Side-chain replacements in a minibinder against FdhD

An exposed β-strand poses two chemical problems for a binder. Its backbone groups need hydrogen-bond partners in exchange for the water they give up, and the side chains around it need a surface of matching shape and polarity. The site on the Vibrio sulfur carrier protein FdhD combined such a strand with neighbouring helices, and the binder had 70 residues. All structures and binding outcomes here were computed predictions, with no measurements behind them.

Target sequence: MAQSPEQYLDKADKSTKRLNRIAVKQGKCIPQTDKLIVEEPFAIWLRQQQPDTSVKEKHLFSTMRTPGGDSELVLGMLLSEGVINSVAQVRSLTFGEGTDSNECYAELVPELEVDWASQGRSASFSSCGLCGKSAIRLLELRGVPKLDNTSRWLPEQVVVALPDTLKAQQDLFAQTGASHGCGLFDANGSLLSIAEDVGRHNALDKLLGQRARVSEYMEKGKVIGLSGRVSIEMMQKVVMSGVPVVVSVGAPTQLAVQMAQRFGITLIGFCQQEGFNIYSGEQRLAFGSQPPKNNIKEK

Starting binder sequence: MSKEKVPTIIYFVNDGVVTIDRDEDNMVEVLAIEGFKDPEIQRRLREDVEKEAGDLNLEKLERILKKYEN

Modelled complex:
Amino acid sequence: MAQSPEQYLDKADKSTKRLNRIAVKQGKCIPQTDKLIVEEPFAIWLRQQQPDTSVKEKHLFSTMRTPGGDSELVLGMLLSEGVINSVAQVRSLTFGEGTDSNECYAELVPELEVDWASQGRSASFSSCGLCGKSAIRLLELRGVPKLDNTSRWLPEQVVVALPDTLKAQQDLFAQTGASHGCGLFDANGSLLSIAEDVGRHNALDKLLGQRARVSEYMEKGKVIGLSGRVSIEMMQKVVMSGVPVVVSVGAPTQLAVQMAQRFGITLIGFCQQEGFNIYSGEQRLAFGSQPPKNNIKEK
Amino acid sequence: MSKEKVPTIIYFVNDGVVTIDRDEDNMVEVLAIEGFKDPEIQRRLREDVEKEAGDLNLEKLERILKKYEN
């Protein structure tokens, strides 16, 4: 397994900080050390050499994120916003340039066609909070296909186990209680990749960036597990990824359900050991009285 | 107070990754060459980089990497 380039960007663990606190227990004040999640600004810029050899550069997006996984955050953000459709379209990522060390410049390959007039606004769906009709129309204009797999390949027993599997691997949450987690799973429920961040959209972008770097993870029959609520912004990222199933501990919003239905995504919420709710795409699930069909590949 | 951050650059070359740091004089330290499916390509790239050890700048590195972009 290739190591993530992330390990070379910041050799010290910067995802948490220790601070002093006063614990109050039964009226007594007890000085203690606490470990808290870090939240720091991060800016993403685009660069591209033009046919006339000039270089275009534009600010794309800023977010408050937990340091760590920044290269994957950038790649995932570019993919989920439709700036790129493959990691191969990114020539390089540069970190720490200039006076603001919390930024990345993503250099796109020169042959990629980019609508520079539309870049650099608050273009991220996550940061704008666009209404559901606008978000769905945007994805339709991008030509995002509806997934129409009718085969039952995901066992119910796998689904109910995903939240506990995800939580057991959320190291940052175990230390701080304050992160959101996203996991990528195969059809057997094996955790392939995990990402955590103070922001749920950042955690998902990190996961999608991790996924996009591994050709095996891009194969069909994958599941995204989420630790929290499923907003329209989160669903848009799932739709752009092409992953056909999302399973969450939390509630989906009505607009997230509409988007999942429009694009043929299996959306499961309130998932726990005792059961779950299916809001879309139930045809992909195999229930206990029907044996799973593990050899069926998603189109 | 006047601590300078050294920029880190991650190049995506073919199916592999080359990660570098630069110092204030734009001299390059290669931190990793990894992820190439063909180990021979990875070995040759590492050899090309090692030939320039101690005299590698960004311009020379990018020239080396261009040989592997196909």

In the starting model, the binder's first strand paired with the target strand, the backbones of Thr8, Ile10 and Phe12 hydrogen-bonding to target Phe95, Leu93 and Arg91, respectively. Binder Thr19, Leu31 and Ala32 gathered around target Tyr8, and binder Glu62 formed a salt bridge with target Arg91. Each mutant was made from, and compared with, the best design so far, called the working design.

The predicted effect of p.Thr19Val together with p.Glu69Leu was a much tighter hold on the target. On the binder's second strand, valine lay against target Tyr8 as threonine had, while binder Glu34 gained packing and a hydrogen bond with that tyrosine. Loop position 69 made no lasting target contact before or after. Neither replacement could be credited alone, and both entered the working design.

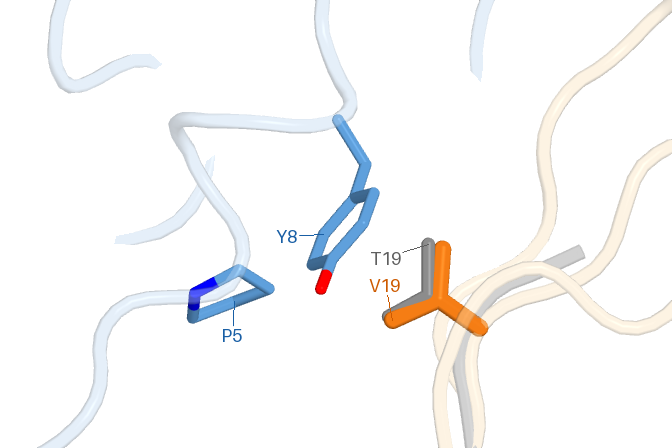
The p.Thr19Val site near target Pro5 and Tyr8, with the old side chain gray, the new one orange and target residues blue. In every panel, a dashed line is a polar contact in that particular model; the text counts only contacts that most of the models share.

The p.Phe12Gln mutant was expected to bind far more weakly than the working design. Phenylalanine had nestled among target Leu75, Val90 and Leu93, whereas the mutant could not be placed reliably on the target. A polar amide was probably a poor substitute for an aromatic ring in this hydrophobic patch, and Phe12 was kept.

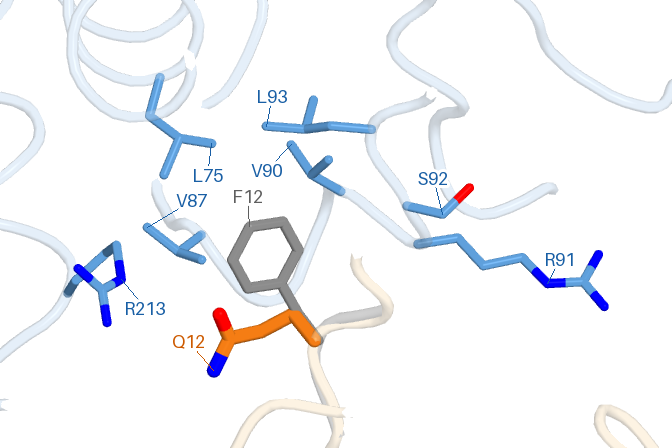
The p.Phe12Gln mutant laid onto the earlier pose, near target Leu75, Val87, Val90 and Leu93.

Introducing p.Pro7Ala into the first strand increased the predicted affinity. Proline had rested on target Gly96 and Glu97; alanine kept the Glu97 contact and added a backbone hydrogen bond with target Phe95. Removing proline's ring frees the backbone and restores its amide hydrogen, which may have eased strand pairing without adding bulk. Ala7 was carried forward.

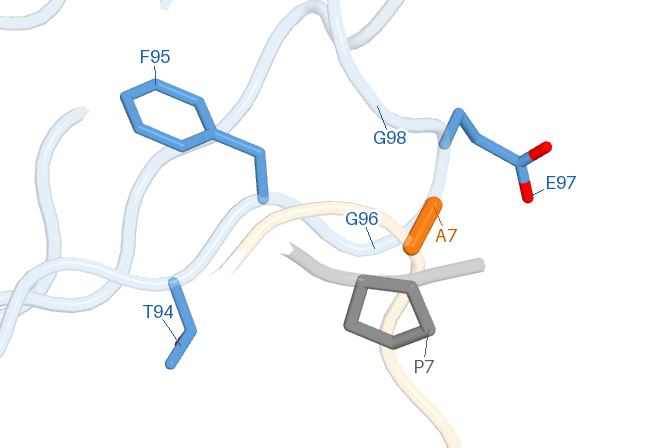
The p.Pro7Ala site beside target Phe95, Gly96 and Glu97.

For p.Gly16Tyr, the prediction was a large loss of affinity. This second-strand glycine had grazed target Arg213, but tyrosine found no steady partner. Binder Leu58 and Glu59 gained contacts with target Arg91, while binder Phe12 and Glu34 lost their packing on target Leu75 and Tyr8, respectively. The bulky ring may have shifted the binder's seating, and glycine was retained.

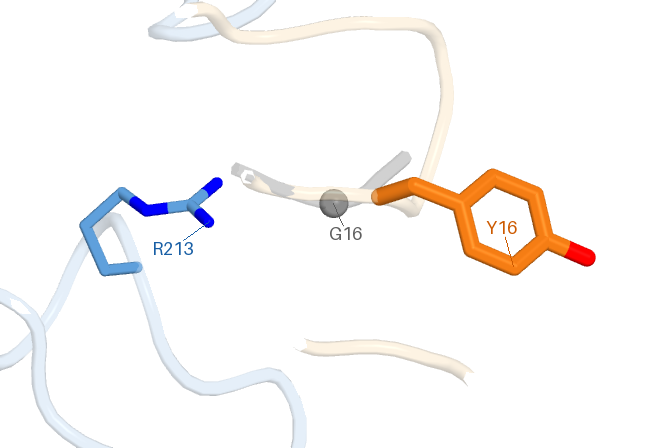
The p.Gly16Tyr site with target Arg213.

Relative to the working design, p.Leu31Tyr with p.Glu62Gln made the modelled interaction weaker. Leu31, on the third strand, had pressed against target Tyr8 and Leu9, whereas tyrosine only brushed Tyr8. In the binder's second helix, neutral Gln62 gave up the salt bridge to target Arg91, and elsewhere Phe12 lost touch with target Leu75. Either replacement could have been responsible, and neither was kept.

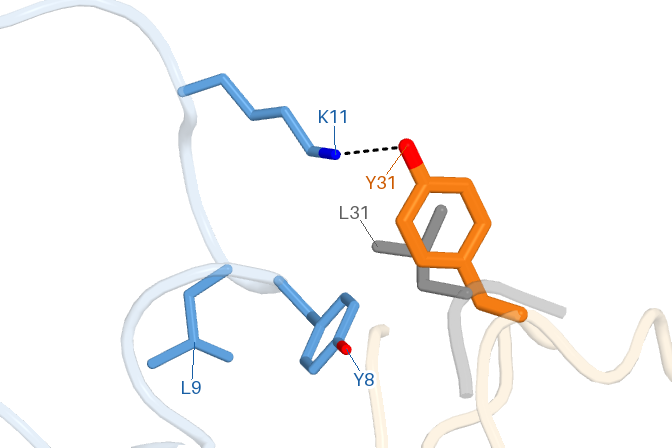
The p.Leu31Tyr site with target Tyr8, Leu9 and Lys11.

Following p.Ile10Val and p.Gly16Asp, the complex was predicted to be far less stable. Ile10 had touched target Pro5 while pairing with target Leu93, and Gly16 had lain just within reach of target Arg213. No dependable bound structure emerged to distinguish the cost of a shorter hydrophobic side chain from that of losing glycine. The pair was discarded.

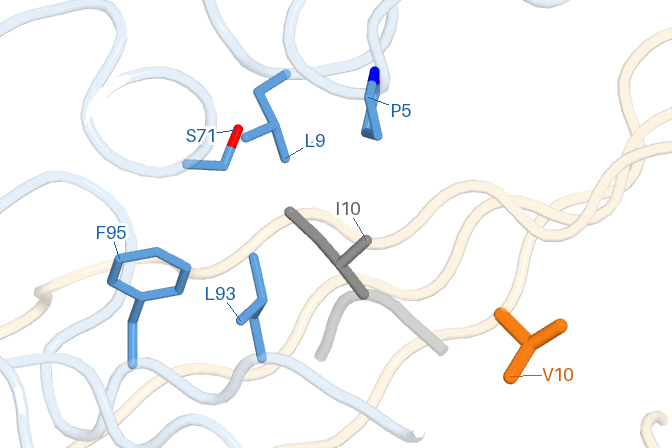
The p.Ile10Val replacement superimposed on the earlier pose, near target Pro5, Leu9, Leu93 and Phe95.

The result of combining p.Ala7Leu and p.Tyr11Gly was predicted to be much weaker binding. Ala7 had contacted target Phe95 and Glu97, and Tyr11 had leaned on target Arg91 and Ser92, but the mutant's placement was uncertain. Leucine may have been too large, or glycine may have loosened the pairing strand. The working design stayed as it was.

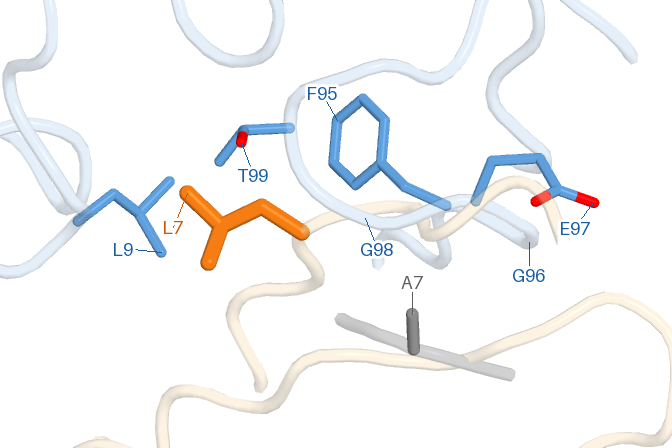
The p.Ala7Leu replacement laid onto the earlier pose, beside target Phe95, Gly96 and Glu97.

The p.Leu31Met mutant was expected to show far weaker binding than the working design. Leucine's contacts with target Tyr8 and Leu9 gave way to a complex that could not be modelled with confidence. Since methionine is also hydrophobic, leucine's branched shape probably mattered, and Leu31 remained.

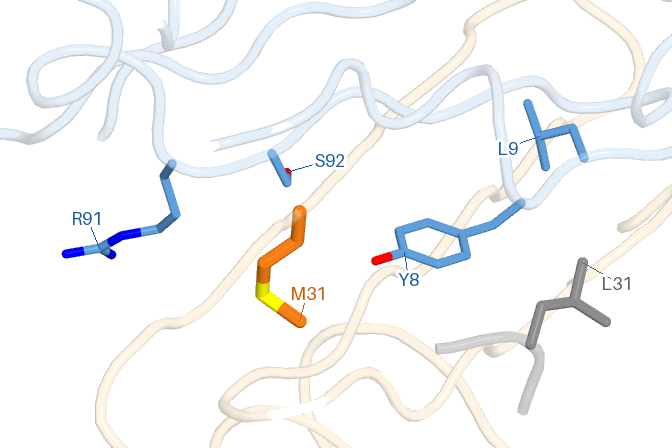
The p.Leu31Met mutant overlaid on the earlier pose, with target Tyr8 and Leu9.

Introducing p.Met1Ser and p.Ala32Val decreased the computed affinity. Neither residue at the binder's amino terminus engaged the target steadily. Valine on the third strand still met target Tyr8, as alanine had, but binder Phe12 lost its contact with target Leu75. Extra bulk at position 32 was a plausible cause, though it was not tested alone. Both replacements were dropped.

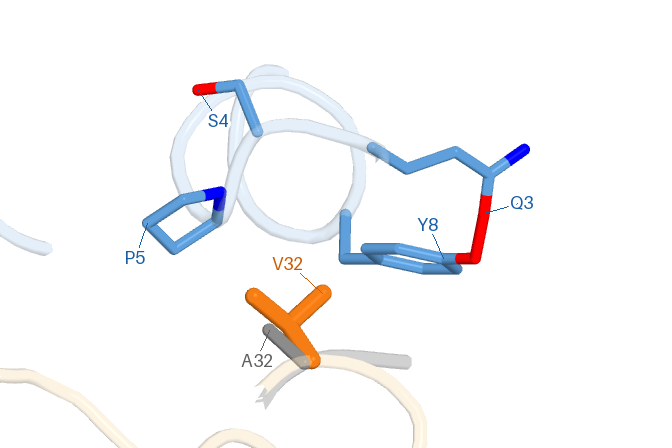
The p.Ala32Val site with target Gln3, Ser4, Pro5 and Tyr8.

For p.Ile9Phe with p.Leu31Met, the prediction was greatly weakened affinity. Ile9 had lain against target Thr94, and Leu31 against target Tyr8 and Leu9; the mutant had no convincing bound arrangement. Because p.Leu31Met had fared similarly by itself, this rejected pair revealed little about phenylalanine at position 9.

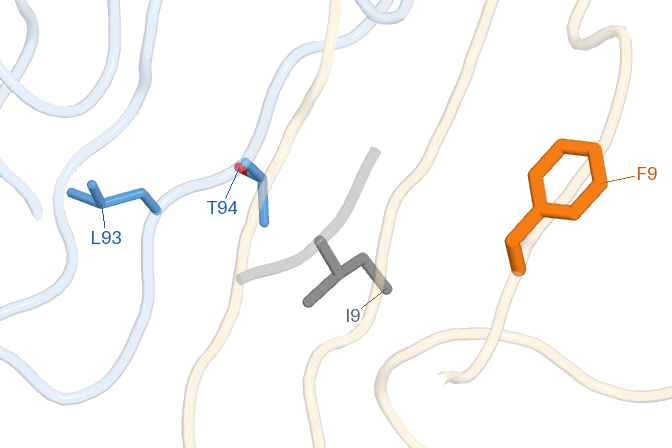
The p.Ile9Phe replacement placed on the earlier pose, beside target Leu93 and Thr94.

Relative to the working design, p.Glu34Gln made the predicted interaction much weaker. This third-strand glutamate had packed against and hydrogen-bonded to target Tyr8, and formed a salt bridge with target Arg213. Glutamine merely skimmed Tyr8, and binder Phe12 came away from target Leu75. The two side chains are nearly equal in size, which suggested that the charge mattered. Glu34 was kept.

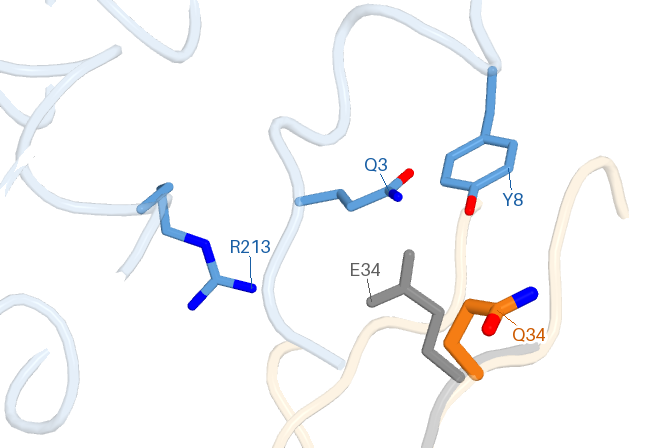
The p.Glu34Gln site with target Gln3, Tyr8 and Arg213.

Following p.Val19Thr, the modelled complex was more stable. Valine had touched target Tyr8 and Leu9, whereas the restored threonine touched only Tyr8, and binder Glu34 lost its packing and hydrogen bond with that tyrosine. These contacts did not explain the gain. The result hinted that p.Glu69Leu had driven the first mutant's improvement, although position 7 had changed in the meantime. Thr19 joined Ala7 and Leu69 in the working design.

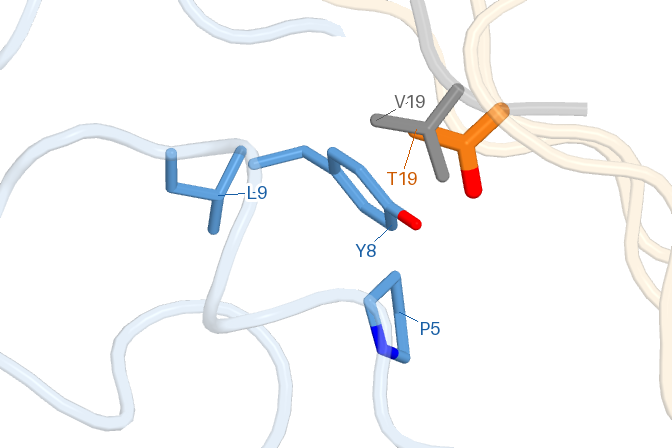
The p.Val19Thr site with target Pro5, Tyr8 and Leu9.

The effect of p.Ile9Tyr with p.Phe12Tyr was a steep fall in predicted binding strength. Ile9 had contacted target Thr94, and Phe12 had sat among target Leu75, Val87, Val90, Ser92 and Leu93. The mutant could not be positioned with any certainty. Burying a hydroxyl at position 12 may have been costly, but the ring at position 9 could also have interfered. Neither was adopted.

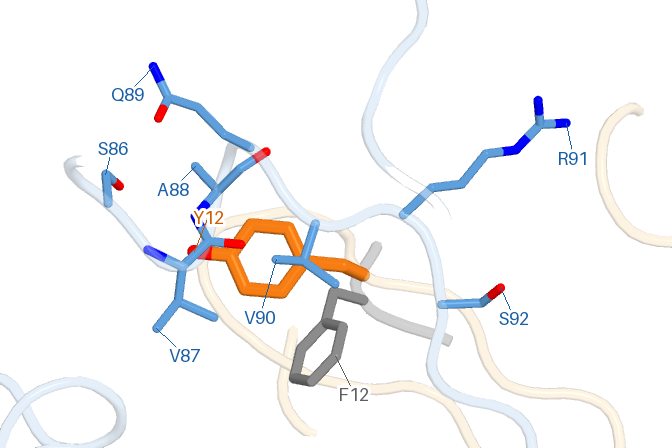
The p.Phe12Tyr replacement laid onto the earlier pose, near target Val87, Val90, Arg91 and Ser92.

The p.Ile9Asn mutant was expected to bind much more weakly than the working design. Asparagine preserved the packing on target Thr94 and even added a hydrogen bond to it, so the contacts did not account for the loss. Isoleucine's greater preference for β-strands may have supported the pairing edge, and it was retained.

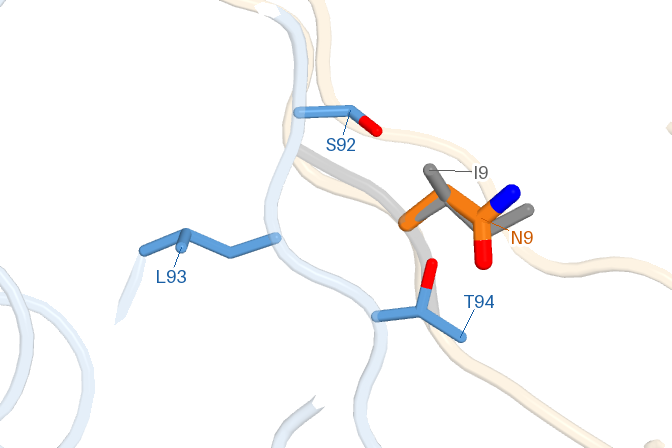
The p.Ile9Asn site with target Ser92, Leu93 and Thr94.

Introducing p.Ala7Lys sharply decreased the predicted affinity. In the working design, alanine now made only glancing contacts with target residues Thr94 through Glu97. Lysine settled against Thr94 and formed no salt bridge with Glu97. A long, charged side chain seemed ill suited to this end of the strand, and the replacement was rejected.

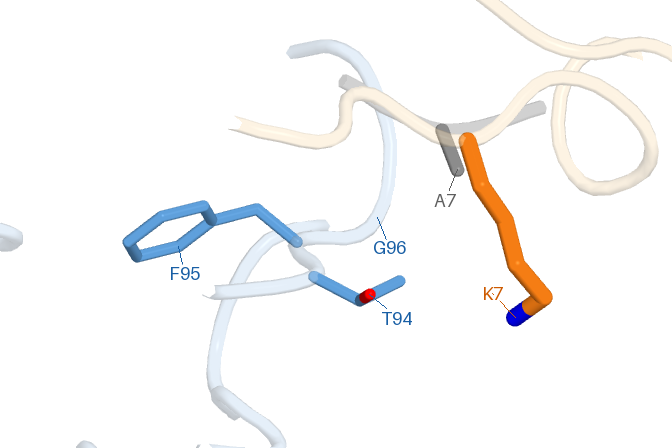
The p.Ala7Lys site with target Thr94, Phe95 and Gly96.

The best design overall carried p.Pro7Ala and p.Glu69Leu. It was predicted to bind far better than the starting binder, and its interface was modelled with confidence.

Final binder sequence: MSKEKVATIIYFVNDGVVTIDRDEDNMVEVLAIEGFKDPEIQRRLREDVEKEAGDLNLEKLERILKKYLN

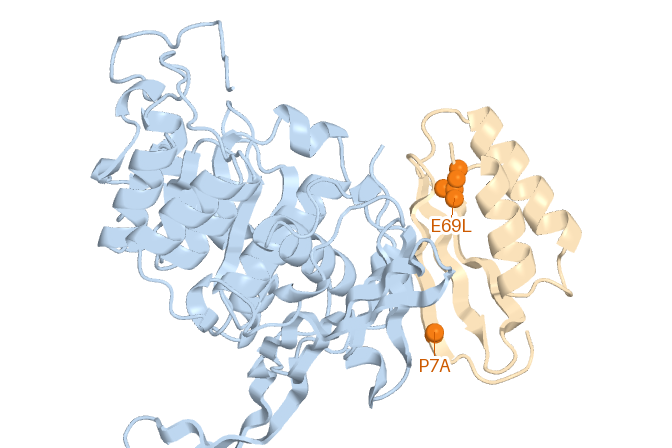
The whole final complex, with the target pale blue, the binder pale orange and side chains that differ from the start as orange spheres.

The predictions favored a binder strand that paired through Val6, Thr8, Ile10 and Phe12 with the backbone of target Glu97, Phe95, Leu93 and Arg91, with binder Lys5 adding a salt bridge to Glu97. Along that strand they favored a small alanine at position 7, a β-branched isoleucine at 9 and a nonpolar ring at 12 for the patch around target Leu75. Around target Tyr8, they favored threonine at binder position 19, branched leucine at 31 and, less certainly, a small residue at 32. Glycine at 16 and glutamate at 34 were also preferred, although Glu34 touched only target Gln3 in the final model, and any benefit of Leu69 remained unexplained. The changes to avoid, on these predictions, were proline or lysine at 7, polar amides at 9 or 12, bulk at 16, methionine at 31 and loss of the charge at 34.